The target is a response regulator transcription factor from Alphaproteobacteria, possibly just one domain of it. Its site combines the face of a helix near the start of the chain with a loop and helix further along.

Target sequence: MAGGMTALLVVEDDPFQRETVCAYLAGQGFAVEGVGDGAAFRAAVAQAMPDAALVDIGLPGEDGFSLARWLRAQSPTVGIIMLTAASDLVDRVVGLESGADDYVTKPFEPRELLARLRAVMRRAGPEGARPAAAAA

The starting design is an 82-residue minibinder: SRELERRLAREIERLFSMNSRPASRVVSLQEADALAAAGLGDAGAAGRRKREKKRLRRKLRRLKRKLQRVIRAYKRVVRANQ

Predicted starting complex, target first:
Amino acid sequence: MAGGMTALLVVEDDPFQRETVCAYLAGQGFAVEGVGDGAAFRAAVAQAMPDAALVDIGLPGEDGFSLARWLRAQSPTVGIIMLTAASDLVDRVVGLESGADDYVTKPFEPRELLARLRAVMRRAGPEGARPAAAAA
Amino acid sequence: SRELERRLAREIERLFSMNSRPASRVVSLQEADALAAAGLGDAGAAGRRKREKKRLRRKLRRLKRKLQRVIRAYKRVVRANQ
Repeated sequence: MAGGMTALLVVEDDPFQRETVCAYLAGQGFAVEGVGDGAAFRAAVAQAMPDAALVDIGLPGEDGFSLARWLRAQSPTVGIIMLTAASDLVDRVVGLESGADDYVTKPFEPRELLARLRAVMRRAGPEGARPAAAAA
Repeated sequence: SRELERRLAREIERLFSMNSRPASRVVSLQEADALAAAGLGDAGAAGRRKREKKRLRRKLRRLKRKLQRVIRAYKRVVRANQ
């Protein structure tokens, strides 16, 4: 299946940032749901496991690393991208050690976000054999 | 219509891209202020940095308002196309 039906879950507490990322990615052909905190994130995963998740590190309450570890325990194949602040180099290193597949530094450049997401989705599919020759 | 939906999606991408550079510049200016406060930077440029941050924040507020309007329009069109 091509990427146009890929399901994404975004957790970000800032409503403007959440809506912007979700609207952008929906416009790029993804089925996108945005939630504001860890409890809502866990509930959304329980309803339907996404193909990939974008997880903000700086959530109030439960930190994003804990959510990433939890999600990885639910699914070894789900794509996980951490969203980090520009000045948090240590958090980027810790994020990769938490089972995340990649990270994107805020403030986002939207094409970089999309490129990293697509790269993670290629790795989340069946090993080795990516799409048919026309798509490859 | 699907055509209007695609036009609004492209406008969201354009405005999101326009936000990136000014937002990154504000972060850089904040870092320079933090260095100066710690005695590691140019304390003499603080007034210039303050004025530049003010201009950039005004620009970012305008971009935010426009992006919010376009996102609301996009959502309405998506619902209408369902």

The target's helical face runs from F16 to Q28, and the neighbouring patch from P107 to R111. The binder lays two helices across this surface. All structures and outcomes here are computed, and none is measured in an experiment. Each step is made on the current lead, the best design so far, and compared with it.

What does S20N do to a first-helix serine that hydrogen-bonds to the target's F108 backbone and rests against E109?

Prediction: The modelled interface deteriorates. Asparagine bonds to target E109 instead, and binder I71 gains contact with target E19. The larger side chain may fit poorly beside this loop.

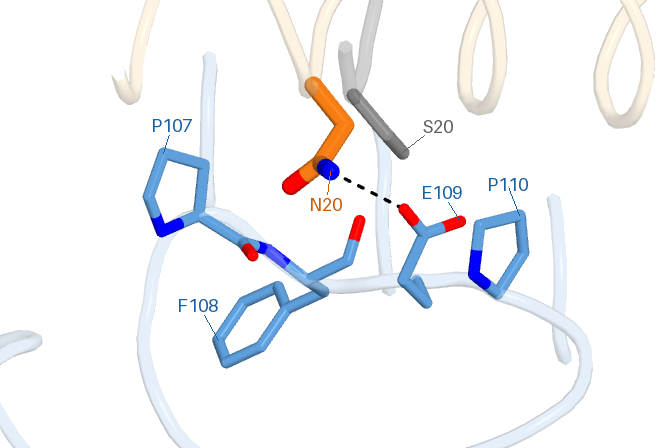
S20N beside target P107, F108, E109 and P110, with the old side chain gray, the new one orange and target residues blue. Each close-up shows one of several predicted models, with close polar atoms joined by dashes; the description keeps to bonds found in a majority of the models.

On the binder's second helix, Y74 touches target A23 and hydrogen-bonds to the backbone of G27. How does Y74W fare?

Prediction: The modelled interface deteriorates sharply, and the binder has no reliable placement. Tryptophan is bulkier and lacks tyrosine's hydroxyl, and either difference could matter.

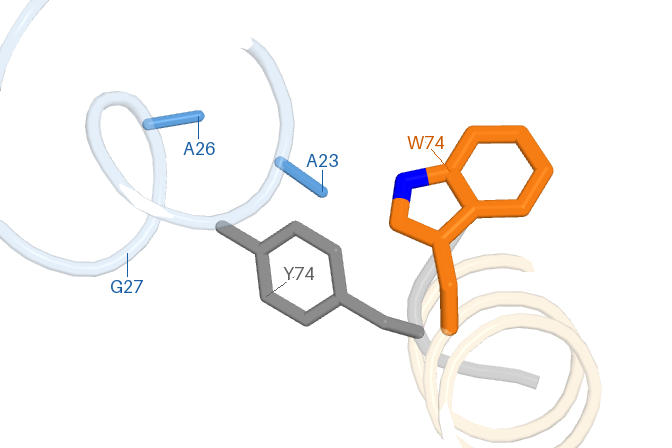
Y74W overlaid on the earlier pose, with target A23, A26 and G27.

What about S20N/Y74F, changing both the serine at target F108 and the tyrosine at target G27?

Prediction: A large deterioration follows, leaving the pose uncertain. S20N alone costs less, which suggests that the hydroxyl missing from phenylalanine is useful.

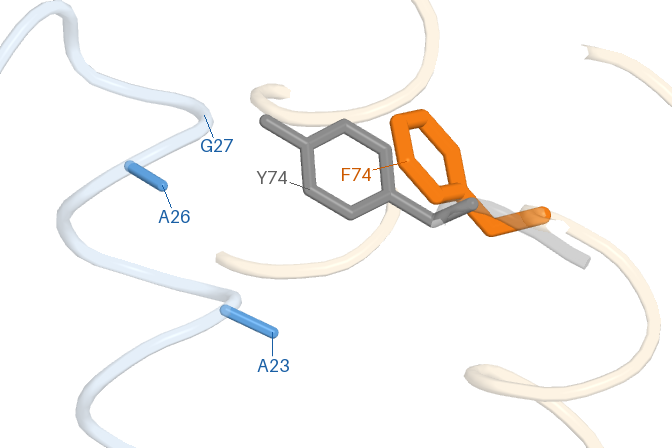
Y74F overlaid on the earlier pose, with target A23, A26 and G27.

Binder E31 grazes target S87, while I71 sits against target T20 and A23. What happens with E31K/I71E?

Prediction: The modelled interface is far poorer, with no dependable pose. Burying a charge where isoleucine sits is a plausible cost, though neither replacement is tested alone.

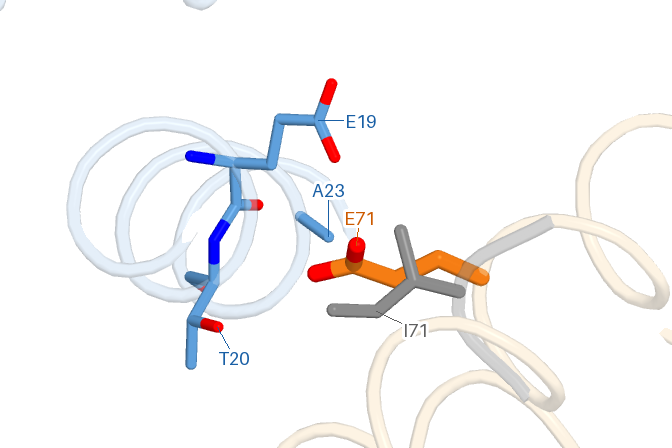
I71E overlaid on the earlier pose, with target E19, T20 and A23.

In the first helix, A9 meets target G27, and the binder's F16 nestles among target T20, Y24, F108 and P110. Where does A9I/F16V lead?

Prediction: The interface deteriorates greatly, and no convincing arrangement emerges. Valine may underfill the ring's space, isoleucine may crowd the target helix, or both.

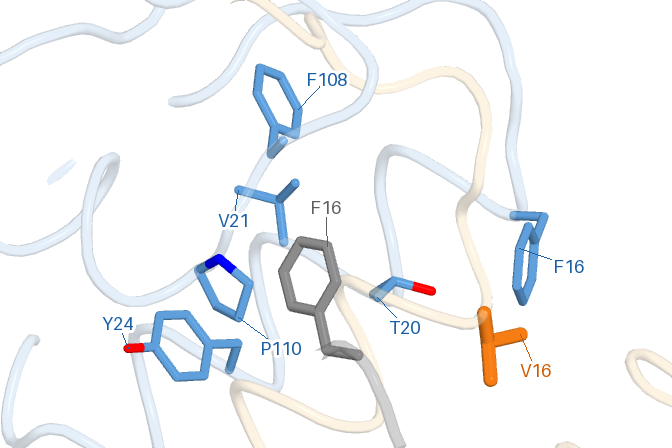
Binder F16V overlaid on the earlier pose, with target F16, T20, V21, Y24, F108 and P110.

How does L67Y affect the second helix, where leucine lies against target F16 and T20?

Prediction: The modelled interface suffers badly, and the binder's position is unresolved. A long ring with a polar tip probably suits this space less well than leucine does.

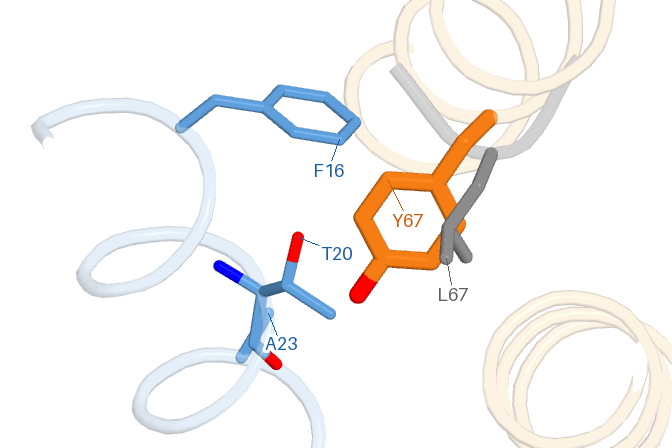
L67Y with target F16, T20 and A23.

What if L67A/K75S shortens that same leucine and also the lysine that forms a salt bridge with target E19?

Prediction: Again the deterioration is large, with no trustworthy pose. Lost hydrophobic packing and a lost charge pair could each contribute.

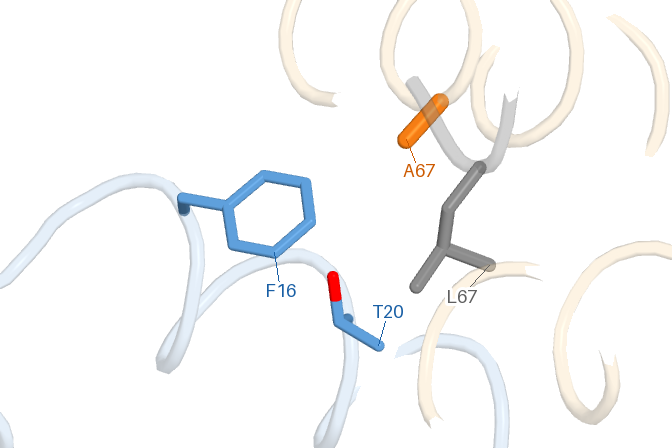
L67A with target F16 and T20.

E31Q/I71T revisits the glutamate near target S87 and the isoleucine on target T20 and A23. What follows?

Prediction: The modelled interface deteriorates steeply, and new contacts cannot be assigned. Threonine keeps isoleucine's branching but offers less nonpolar surface, a possible cause that cannot be separated from E31Q.

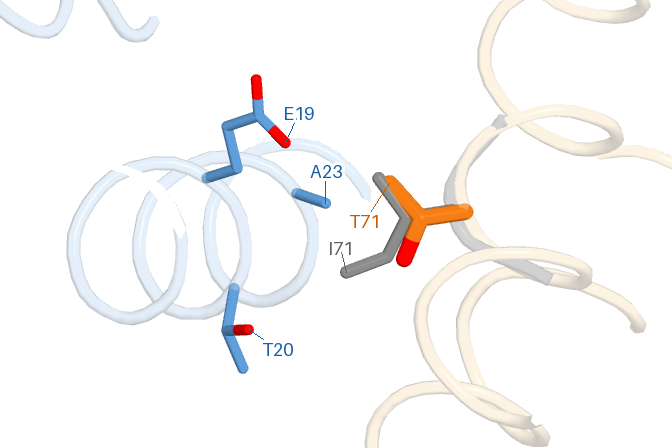
I71T overlaid on the earlier pose, with target E19, T20 and A23.

Binder S17 hydrogen-bonds to target E109, and K64 leans on target F16. What comes of S17N/K64F?

Prediction: The result is a much weaker model, without a settled binding mode. Asparagine may misplace the hydrogen bond, or a rigid ring may not fit where flexible lysine does.

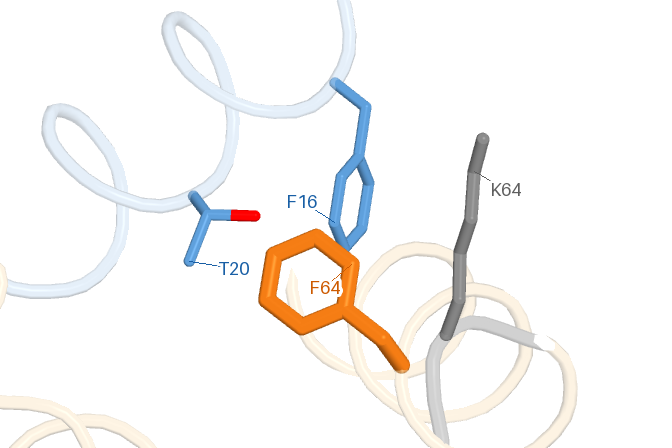
K64F overlaid on the earlier pose, with target F16 and T20.

What does I12L do to the first-helix residue resting on target Y24?

Prediction: The modelled interface deteriorates severely, and the pose becomes unreliable. The two side chains are isomers, so the branch position may matter for fitting against the ring, though no new contacts are available to confirm this.

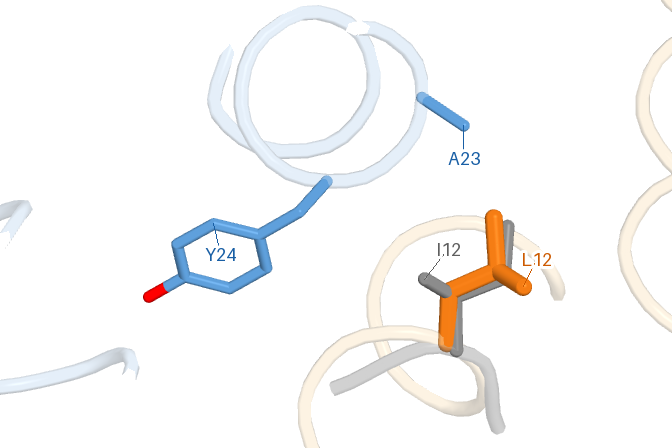
I12L overlaid on the earlier pose, with target A23 and Y24.

Binder K75 pairs with target E19. What is the effect of K75Q?

Prediction: This single replacement brings a large deterioration and no clear placement. Glutamine is polar but neutral, suggesting that the positive charge counts here.

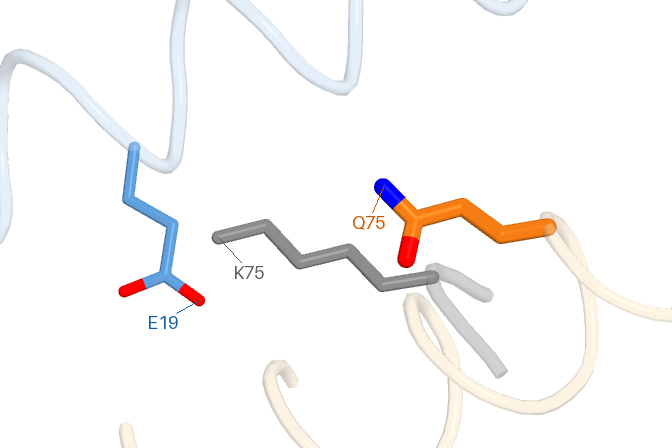
K75Q with target E19.

Binder E13 touches target Y24 and forms a salt bridge with R111, while the binder's F16 contacts target T20, Y24, F108 and P110. How does E13Q/F16M compare?

Prediction: The modelled interface is much worse. Q13 hydrogen-bonds to target Y24 and touches Y24 and P110, but the salt bridge is gone. M16 keeps the ring's partners except target F108. Either loss may contribute.

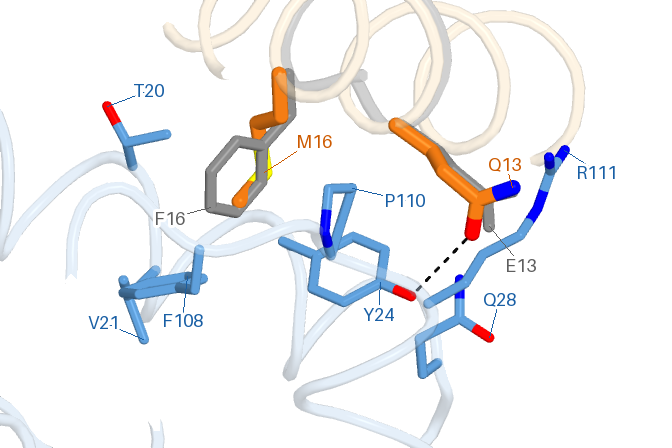
E13Q/F16M with target T20, V21, Y24, Q28, F108, P110 and R111.

What happens when E31R replaces the first-helix glutamate that brushes target S87?

Prediction: The modelled interface improves, and this design becomes the current lead. Arginine only skims target A85 and A86, so direct contacts do not explain the gain. A positive charge may better complement this acidic target.

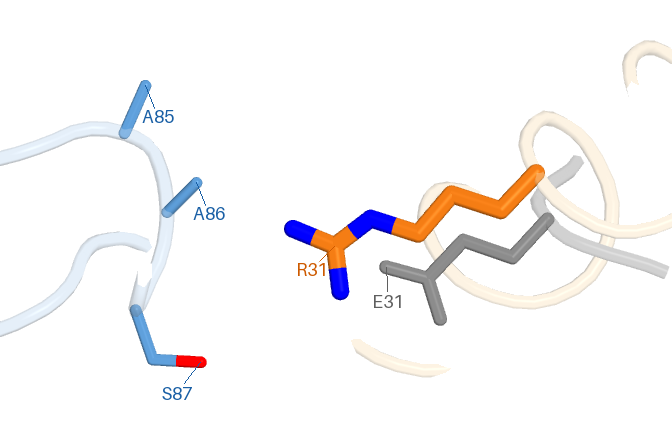
E31R with target A85, A86 and S87.

In the current lead, binder E13 rests on target Y24 without a modelled salt bridge. What does E13Q do by itself?

Prediction: The interface deteriorates sharply, although glutamine keeps the Y24 contact and adds a hydrogen bond to target Q28. Those contacts do not account for the drop, but losing a negative charge near target R111 might.

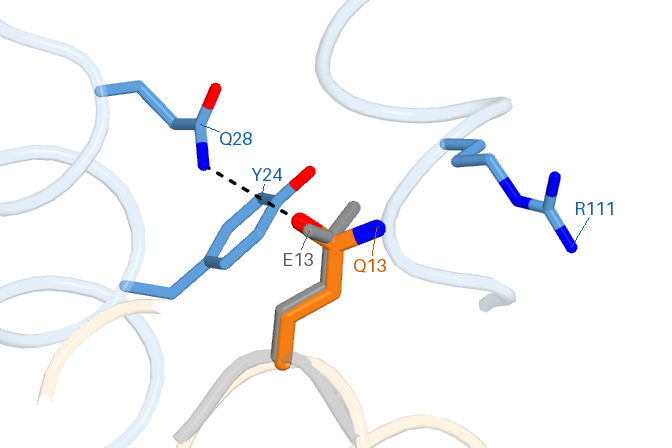
E13Q with target Y24, Q28 and R111.

Binder S20 now touches target E109 and hydrogen-bonds to it. How does S20A fare?

Prediction: The modelled interface is essentially unchanged, and the current lead keeps serine. Alanine still touches E109 without the bond. Taken with S20N, this suggests that small size matters more here than hydrogen bonding.

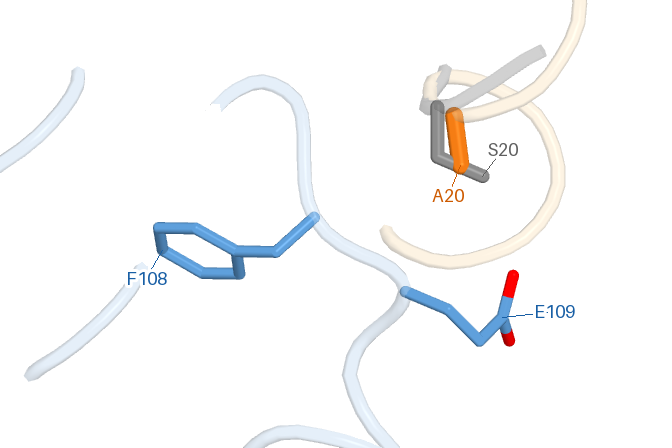
S20A with target F108 and E109.

What about E13D/V27A, shortening the first-helix residues that lie on target Y24 and P107, respectively?

Prediction: The modelled interface deteriorates. D13 keeps Y24 and forms a salt bridge with target R111, but A27 has no consistent partner, and binder S17 loses contact with target P110. Reduced packing may outweigh the charge pair, though neither replacement is isolated.

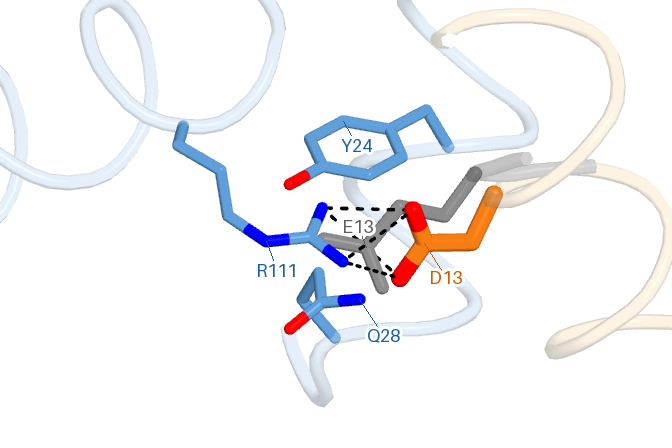
E13D with target Y24, Q28 and R111.

Neither N19 on the binder's first helix nor K66 on its second makes regular contact with the target. What does N19Y/K66M do?

Prediction: The modelled interface improves, and both replacements join the current lead. Y19 settles against target F16, while M66 still has no lasting target contact. The new aromatic packing is a likely reason, but methionine could also help indirectly.

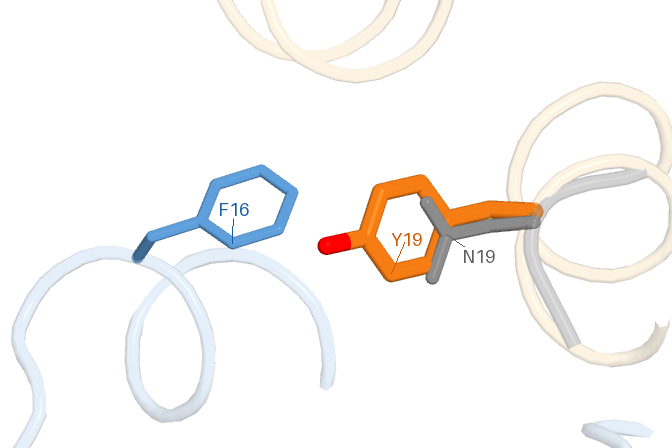
N19Y with target F16.

The best design overall is N19Y/E31R/K66M, whose interface is confidently modelled and is predicted to be far better than that of the starting design.

Final sequence: SRELERRLAREIERLFSMYSRPASRVVSLQRADALAAAGLGDAGAAGRRKREKKRLRRKLRRLKRMLQRVIRAYKRVVRANQ

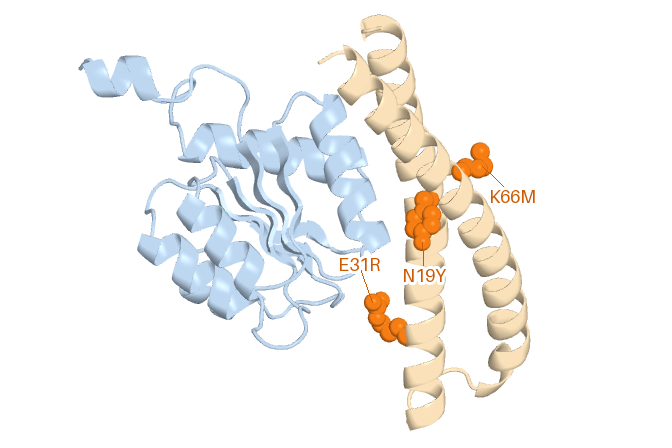
The whole final complex, with the target pale blue, the binder pale orange and the N19Y/E31R/K66M side chains as orange spheres.

For this target, the predictions favor a closely fitted hydrophobic core. The binder's F16 sits among target T20, V21, Y24, F108 and P110, with binder I12 on target Y24 and a small A9 against target G27. Binder L67 and I71 cover the helical face around target T20, and binder A23 and V27 cover target P107. Target F16 is surrounded by binder K64, L67, Q68 and an aromatic Y19, whose benefit is seen only together with M66.

Around that core, they favor an acid at binder position 13 near target R111, lysine at 75 opposite target E19, and tyrosine at 74 bonded to the target's G27 backbone. Serine at 17 reaches target E109, position 20 accepts serine or alanine, and arginine is preferred to glutamate at 31. The predictions argue against neutralizing positions 13 and 75, changing the ring at 74, placing leucine at 12 or tyrosine at 67, and enlarging position 20. Shrinking the core residues or making them polar also looks unfavorable, although that evidence comes from paired replacements.